The site on this Malassezia enoyl-CoA hydratase posed a problem of mixed chemistry. Exposed hydrophobic side chains on its helices lay beside loops rich in charged and polar groups, so a binder had to cover the former while leaving the latter with hydrogen-bond partners or access to water.

Target sequence: MSTETSVYKAREGDIPLLRSEFHVEKRIWVLTLMGQQTPDNRLTHSFIQEGMIPALRDIRAQWNAWVEQDEAEMGAALVTTAELSSKIFSNGLDLFNAIADPHFFNDYLNAMFTELLTFPIPTIAAVTGHAFAGGCTLALAHDYRVMNSKRGYICMNEIEFGAHIPQGMLGAIKSVVKTSQTMRKLVLEGHRFTGEEALKDGLVDATADSAEATLRVAMDMADKLRSRCAKNGWQVNKELIHRESLAMQFEPPRVSAKI

The starting binder was a 121-residue nanobody: QVQLQESGGGLVQAGGSLRLSCTYSGQTSSIYSMGWFRQAPGKERETVATITMSDGSTQYADAVKGRFTISRDNAKDTVYLEMNSLKPEDTAVYYCASLSYSDESGTIINWGQGTQVTVSS

Structure prediction before any mutation:
């Protein structure tokens, strides 16, 4: 079993942001939020622009190359996780710097959501610890989620600090949440969903009883799903079911995140 | 539990300068970033400047770039806003805020009480 590893680093300071591990035989990428720039995996300007978007685009380019070369038959998949030792998947945006930059939401954050919502291969978030606010919506922008049932919450806690949920983040939420009961719990009540509650309410697709098991279940899910994109139909059908969520990524911002 | 105390506000003529201070105390090791915000009468609170505590990097609102400087003194647990070339439109209540992380709560924001800056023409 061979694995090819690369690391996306911030240009300033050469700080590791995201590790990419490509499992060659199964064509599964694992992207790991490394916790080195920020210990709680904040979605900073550099993480988005120099880590996540470049990684997603590199994977998309490789998939497109296989499609063009008639080599897509075995499929492929993507798993996103955090370091297994971390209590936190992501605590969300680098908030003060995000709201200070009028380009952050529309040009960078929403571009990342667009990549995920239109991604041509199955994507699975291995939610190994806390996924708060922007971290919650990063997980929700993936096609599937596996969540650690022993540690961590999925939560939109903007209501607790008086912030508006940005339009692109709401689009990611709407790609998953289809009932008013769950939407109210998540957005208005700021409910901290355990893995069991998240599974019951349809926020996640599976749970596991450790960070290691969460990743293992996510990898098994990726292996089972990877052939579903072999005829290159994953993206087009995903875009059809997510039409509203995608439109929200491109509409001009009307409300800034308030704090 | 982070506590913030602003000082240094006051009345100043257009073109003048002021320095605001924000002293922070309590569970300060959890502070990820600090910021200055302002709110003029009848307007929404807006970002002025931010600083990331780990590396000292800063961001500024366009309206204050080149005129305002955020900085910190780790020895005194204080963040400053140096305001130069002040304009009447800079008149506002200025607030210091901290952004802390928590293993249990994600993001926690604490606010100071605010200090009035008035720039006369």
């Amino acid at each position: 079993m061979s694995t090819e590893t690369s690391v996306y680093k911030a240009r300033e300071g050469d700080i590791p942001l995201l590790r990419s591990e490509f499992h060659v035989e199964k064509r599964i990428w694992v992207l790991t939020l490394m916790g080195q720039q920020t210990p709680d995996n904040r979605l900073t300007h550099s993480f988005i622009q120099e880590g996540m978007i470049p990684a997603l685009r590199d994977i998309r380019a490789q998939w497109n190359a296989w499609v063009e070369q008639d080599e897509a038959e075995m499929g492929a998949a993507l798993v996103t996780t955090a370091e297994l030792s971390s209590k936190i998947f992501s605590n969300g945006l680098d908030l003060f710097n995000a709201i200070a930059d009028p380009h952050f939401f529309n040009d960078y954050l929403n571009a990342m959501f667009t990549e995920l919502l239109t991604f041509p291969i199955p994507t699975i978030a291995a939610v190994t610890g806390h996924a708060f606010a922007g971290g919650c919506t990063l997980a929700l922008a993936h096609d599937y989620r596996v969540m650690n049932s022993k540690r961590g919450y999925i939560c939109m806690n903007e209501i607790e600090f008086g912030a508006h949920i940005p339009q692109g983040m709401l689009g990611a939420i709407k790609s998953v949440v289809k009932t008013s009961q769950t939407m109210r719990k998540l957005v208005l009540e700021g409910h901290r969903f355990t893995g069991e509650e998240a599974l019951k309410d349809g926020l996640v697709d599976a749970t596991a009883d450790s960070a290691e098991a969460t990743l293992r279940v996510a990898m098994d899910m990726a292996d089972k799903l990877r052939s579903r994109c072999a005829k290159n139909g994953w993206q087009v059908n995903k875009e059809l079911i997510h039409r509203e969520s995608l439109a929200m990524q491109f509409e001009p911002p009307r409300v800034s995140a308030k704090i | 539990q982070v506590q913030l105390q602003e000082s240094g506000g006051g009345l100043v003529q257009a073109g003048g300068s002021l320095r605001l201070s924000c002293t922070y105390s309590g569970q300060t090791s959890s502070i990820y970033s600090m910021g200055w915000f302002r709110q003029a009468p009848g307007k929404e609170r807006e970002t002025v400047a931010t600083i990331t505590m780990s590396d000292g990097s800063t961001q500024y609102a366009d309206a204050v770039k080149g005129r305002f400087t955020i900085s910190r003194d780790n020895a005194k647990d204080t963040v400053y806003l140096e305001m130069n070339s002040l304009k009447p439109e800079d008149t506002a209540v200025y607030y210091c805020a901290s952004l802390s992380y928590s293993d249990e709560s994600g993001t926690i924001i604490n606010w100071g009480q605010g200090t009035q800056v008035t720039v006369s023409s």

Residues are numbered sequentially along each chain, not by an antibody scheme. All structures and changes in binding were computed, not measured. Each mutant was made from, and compared with, the best design so far, called the baseline.

## E104K in CDR3

The binder's Glu104 hydrogen-bonded through its backbone to target Arg192. Reversing its charge was predicted to diminish binding. Lys104 kept that bond, and small gains appeared elsewhere, so the contacts did not explain the loss. A positive charge near the arginine may have been unwelcome.

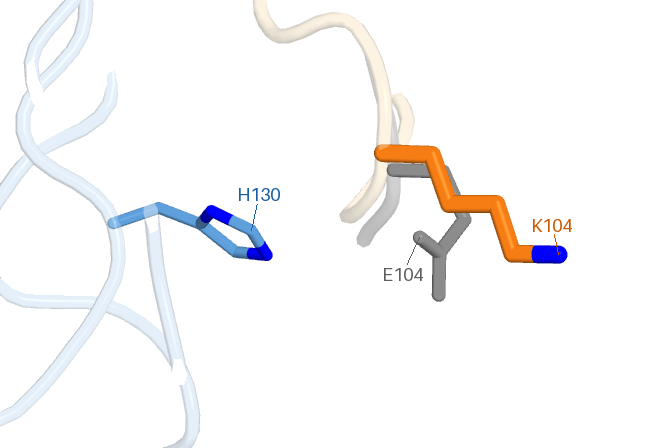
E104K beside target His130, with the old side chain in gray, the new one in orange and the target in blue. The close-ups each come from a single predicted structure, whose polar contacts are dashed; the description keeps to bonds found in a majority of the models.

## I109V in CDR3

Ile109 of the binder lay against the target's Phe96, Phe161 and Ile259. Shortening it left predicted binding about the same, and isoleucine stayed. Valine retained only Phe161, which suggested that the other contacts added little from this position.

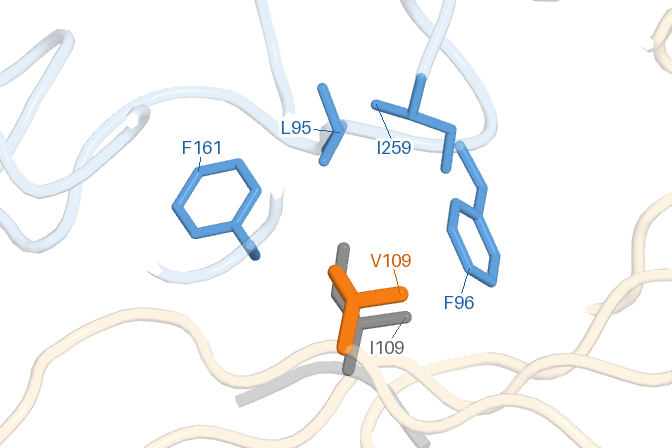
I109V with target Leu95, Phe96, Phe161 and Ile259.

## G35L in CDR1

The binder's Gly35 only grazed target Phe96. With leucine there, the mutant came out behind in the prediction. Leu35 reached Phe96, but the binder's framework residue Phe37 lost its hold on target Phe96, Ile99 and Ile259. The bulky side chain probably disrupted neighboring packing.

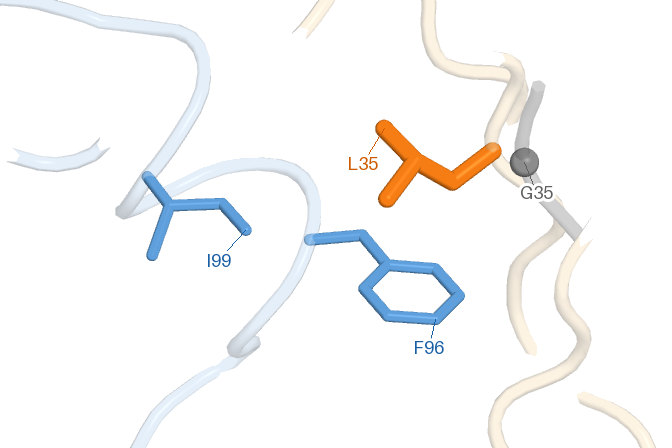
G35L with target Phe96 and Ile99.

## Y32N in CDR1

Tyr32 of the binder rested on the target's Thr38, Arg42 and Asp94, hydrogen-bonding to the aspartate. Asparagine was predicted to boost binding, and Y32N entered the baseline. Asn32 hydrogen-bonded to target Asp40, while binder Tyr101 gained contact with target Ile88. A compact amide may have suited this charged patch better than an aromatic ring.

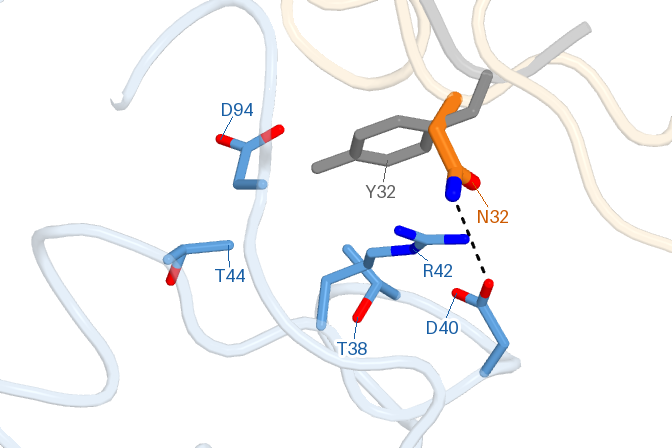
Y32N with target Thr38, Asp40, Arg42, Thr44 and Asp94.

## S105E in CDR3

The backbone of binder Ser105 formed a hydrogen bond with target Asn157. Glutamate was computed to be roughly neutral and was not kept. The bond disappeared, and Glu105 merely brushed target Phe132 and Arg192 without forming a salt bridge.

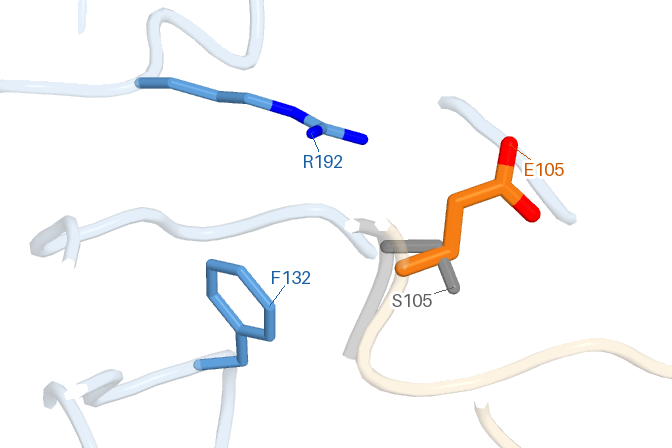
S105E with target Phe132 and Arg192.

## L99I in CDR3

The binder's Leu99 sat against target Leu95 and Phe96. Its isomer isoleucine was predicted to bind worse. Ile99 kept both contacts, but the binder's Phe37, Thr47 and Ile109 lost touch with the target's Ile99, Ala100 and Phe96, respectively. Branching close to the backbone may have shifted the surrounding fit.

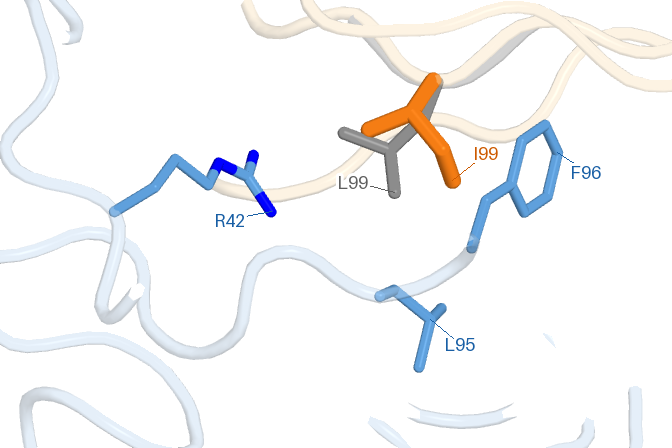
L99I with target Arg42, Leu95 and Phe96.

## S33R in CDR1

Ser33 of the binder made only glancing contact with target Asp94 and Phe96. The arginine mutant came out far behind in the prediction. Arg33 formed a salt bridge with Asp94 and leaned on Phe96, but binder Thr52 lost its hydrogen bond to target Asn97, and binder Tyr101 left target Ile88. Accommodating so long a side chain apparently cost more than the ion pair returned.

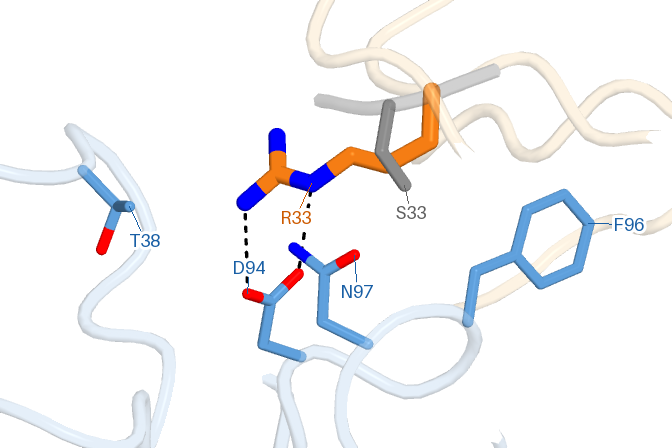
S33R with target Thr38, Asp94, Phe96 and Asn97.

## L99D in CDR3

Here the binder's Leu99, in contact with target Leu95 and Phe96, became aspartate. The mutation was computed to be favorable, making Y32N+L99D the baseline. Asp99 gave up Leu95, stayed against Phe96 and formed a salt bridge with target Arg42, despite the nearby like charge of target Asp94. Binder Asn32 gained a hydrogen bond to Asp94, and binder Thr107 gained bonds to target Asn91 and Asn157. This polar network probably offered more than either leucine or isoleucine could through packing.

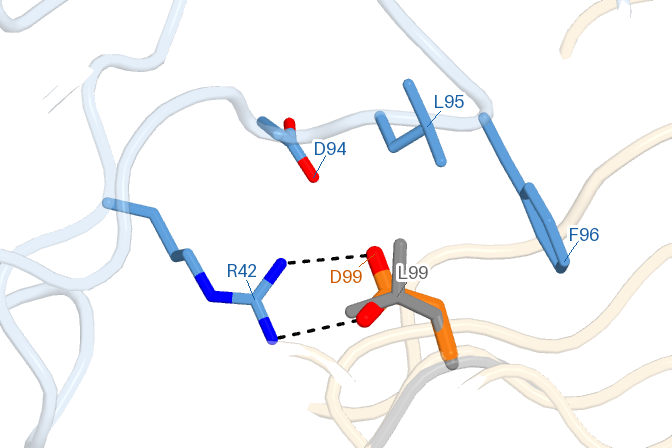
L99D with target Arg42, Asp94, Leu95 and Phe96.

## G106D in CDR3

The binder's Gly106 lightly touched target Asn91, Phe132 and Asn157. Aspartate was predicted to diminish binding sharply. Asp106 pressed against Phe132 and hydrogen-bonded to Asn157, but binder Thr107 lost its own backbone bond to Asn157, and binder Phe37 slipped off target Ile99. The loop may have needed glycine's small size or backbone freedom, and partly burying a charge could have added to the cost.

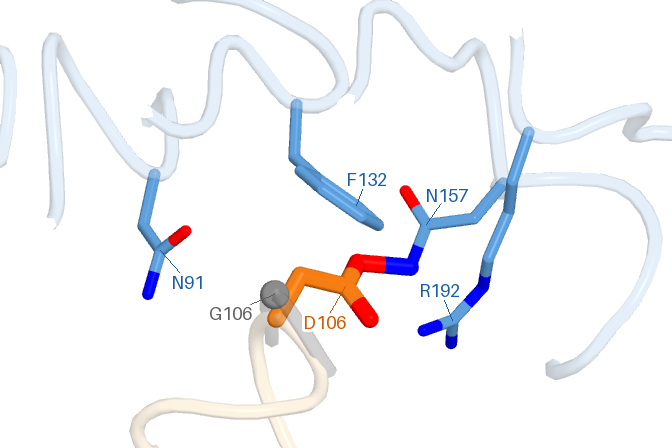
G106D with target Asn91, Phe132, Asn157 and Arg192.

## S33L in CDR1

In this baseline, binder Ser33 just skimmed target Phe96. Leucine was computed to be unfavorable. It contacted target Asp94, Phe96 and Asn97, yet binder Ile109 lost target Leu95, and the bond from binder Thr52 to Asn97 broke again. Since a charged and a hydrophobic replacement shared that loss, size was the likely problem.

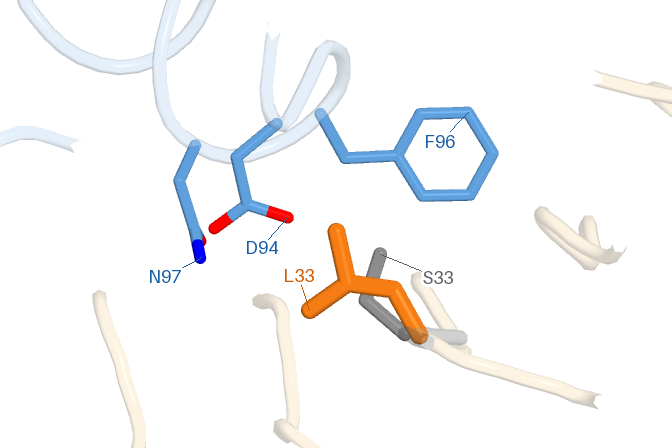
S33L with target Asp94, Phe96 and Asn97.

## S100Q in CDR3

Ser100 of the binder was in marginal contact with target Arg42. Glutamine made no appreciable difference to the prediction, so serine remained. Gln100 engaged Arg42 no more closely. Nearby, binder Tyr101 traded target Ile88 for Pro39, and the backbone of binder Ser102 bonded to target Asn91, apparently with no net benefit.

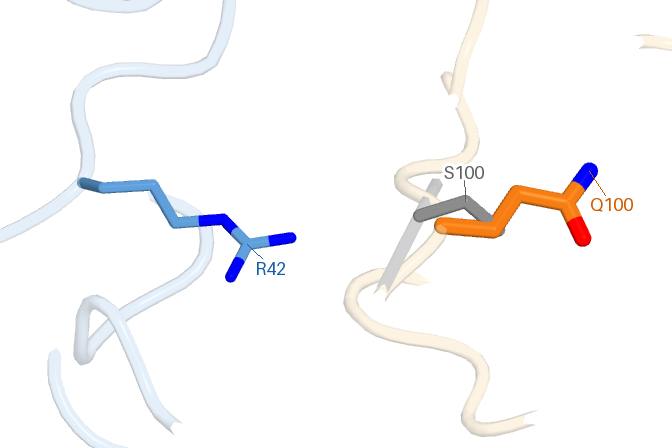
S100Q with target Arg42.

## G35A in CDR1

The binder's Gly35, still scarcely reaching target Phe96, was given a methyl group. This mutant came out ahead in the prediction, and the baseline became Y32N+G35A+L99D. Ala35 packed against Phe96 without costing any other contact. The gap seemed to have room for a methyl but not for the leucine tried in the starting design.

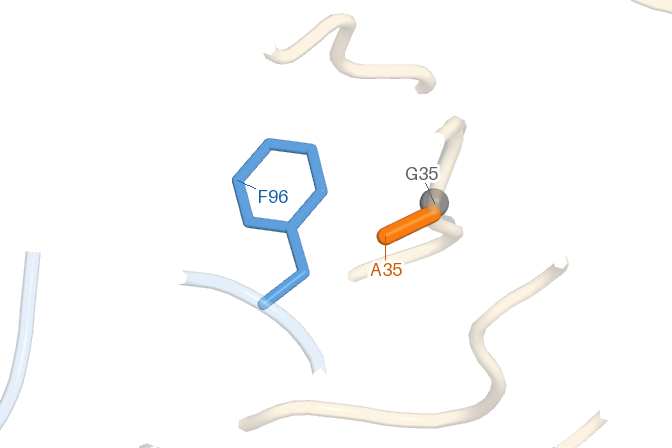
G35A with target Phe96.

## N32Q in CDR1

By this point binder Asn32 lay against target Arg42 and hydrogen-bonded to target Asp94. Lengthening it to glutamine left predicted binding essentially level, and asparagine was retained. Gln32 kept the bond and packed against Asp94 in place of Arg42, suggesting that either amide could serve.

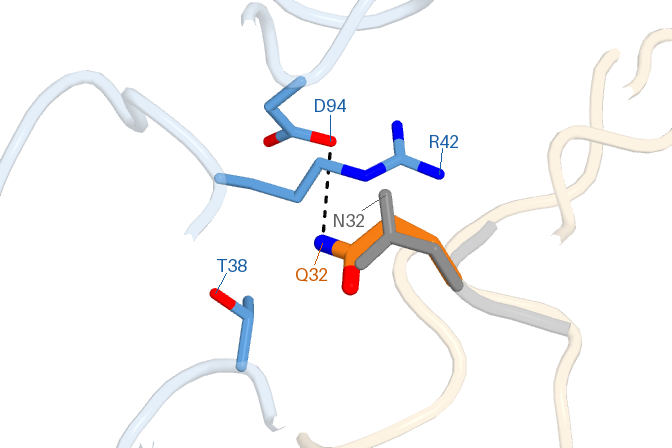
N32Q with target Thr38, Arg42 and Asp94.

## Q59L in CDR2

The binder's Gln59 sat at the fringe of target Asn97 and Ala100. The leucine mutant was predicted to bind about as well as the baseline and was set aside. Leu59 made fuller contact with both, while binder Asn32 lost target Arg42, so any gain may have been offset.

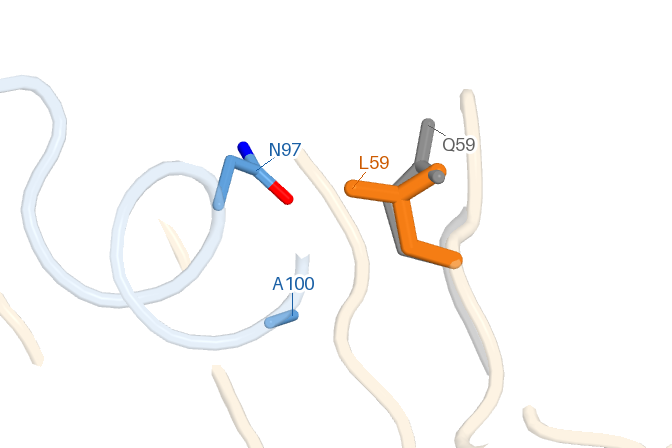
Q59L with target Asn97 and Ala100.

## S98P in CDR3

Ser98 of the binder had only faint contact with target Phe96. Proline came out behind in the prediction. The contacts were unchanged and offered no explanation, although proline's rigid ring and missing backbone NH could have strained the base of CDR3.

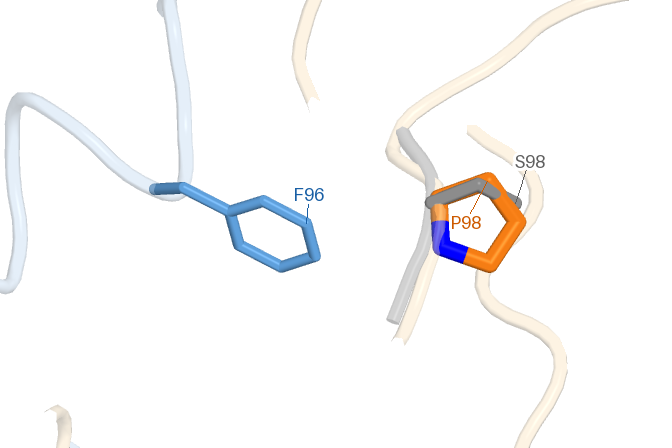
S98P with target Phe96.

## T52I in CDR2

The binder's Thr52 hydrogen-bonded to target Asn97. Replacing it with isoleucine was predicted to diminish binding. Ile52 hardly reached target Asp94 and Asn97, and a new bond from binder Ser54 to the backbone of target Gln37 did not compensate. The lost hydroxyl was the likely cause, consistent with both position 33 mutants.

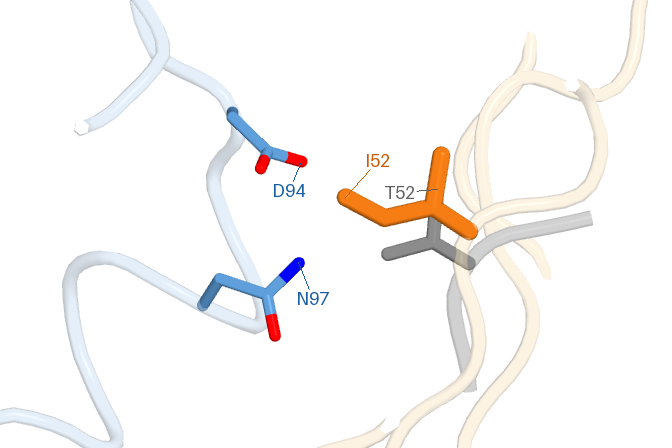
T52I with target Asp94 and Asn97.

## The resulting design

The best design overall was Y32N+G35A+L99D. It was predicted to bind far better than the starting nanobody, and its interface was modelled with confidence.

Final sequence: QVQLQESGGGLVQAGGSLRLSCTYSGQTSSINSMAWFRQAPGKERETVATITMSDGSTQYADAVKGRFTISRDNAKDTVYLEMNSLKPEDTAVYYCASDSYSDESGTIINWGQGTQVTVSS

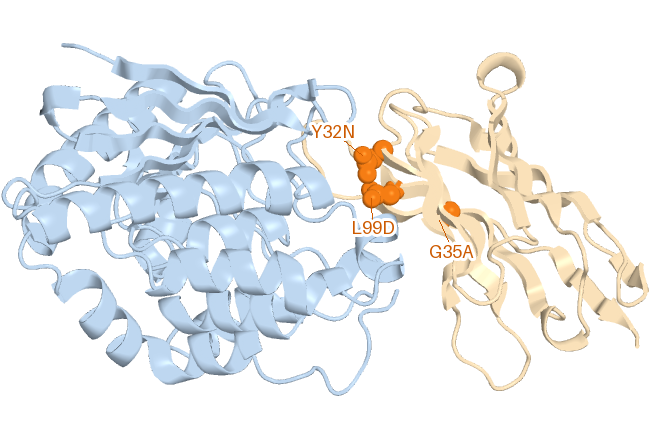
The whole final complex, with the target in pale blue, the binder in pale orange and the side chains that differ from the start as orange spheres.

## What the predictions favored

Target Phe96 was the hydrophobic center, surrounded by the binder's Ala35, Phe37, Thr50, Ala97, Asp99 and Ile109. The predictions favored a close fit there, with alanine at binder position 35 and either isoleucine or valine at 109. Beside it, target Arg42 and Asp94 were best served by an acid at binder position 99 and an amide at 32, and target Asn97 by a hydroxyl at 52.

Further along CDR3, binder Asp103 paired with target Lys87, and binder Thr107 hydrogen-bonded to target Arg42, Asn91 and Asn157. In the framework, binder Glu44 paired with target Lys258 and binder Trp111 covered target Ile259. These four positions were never mutated, so their importance was inferred from the models alone.

Binder positions 59, 100 and 105 tolerated the replacements tried. The predictions argued against bulk at 33 and 35, proline at 98, isoleucine at 52 and 99, lysine at 104 and aspartate in place of Gly106. Overall, they favored compact side chains that matched the local chemistry while preserving their neighbors' contacts.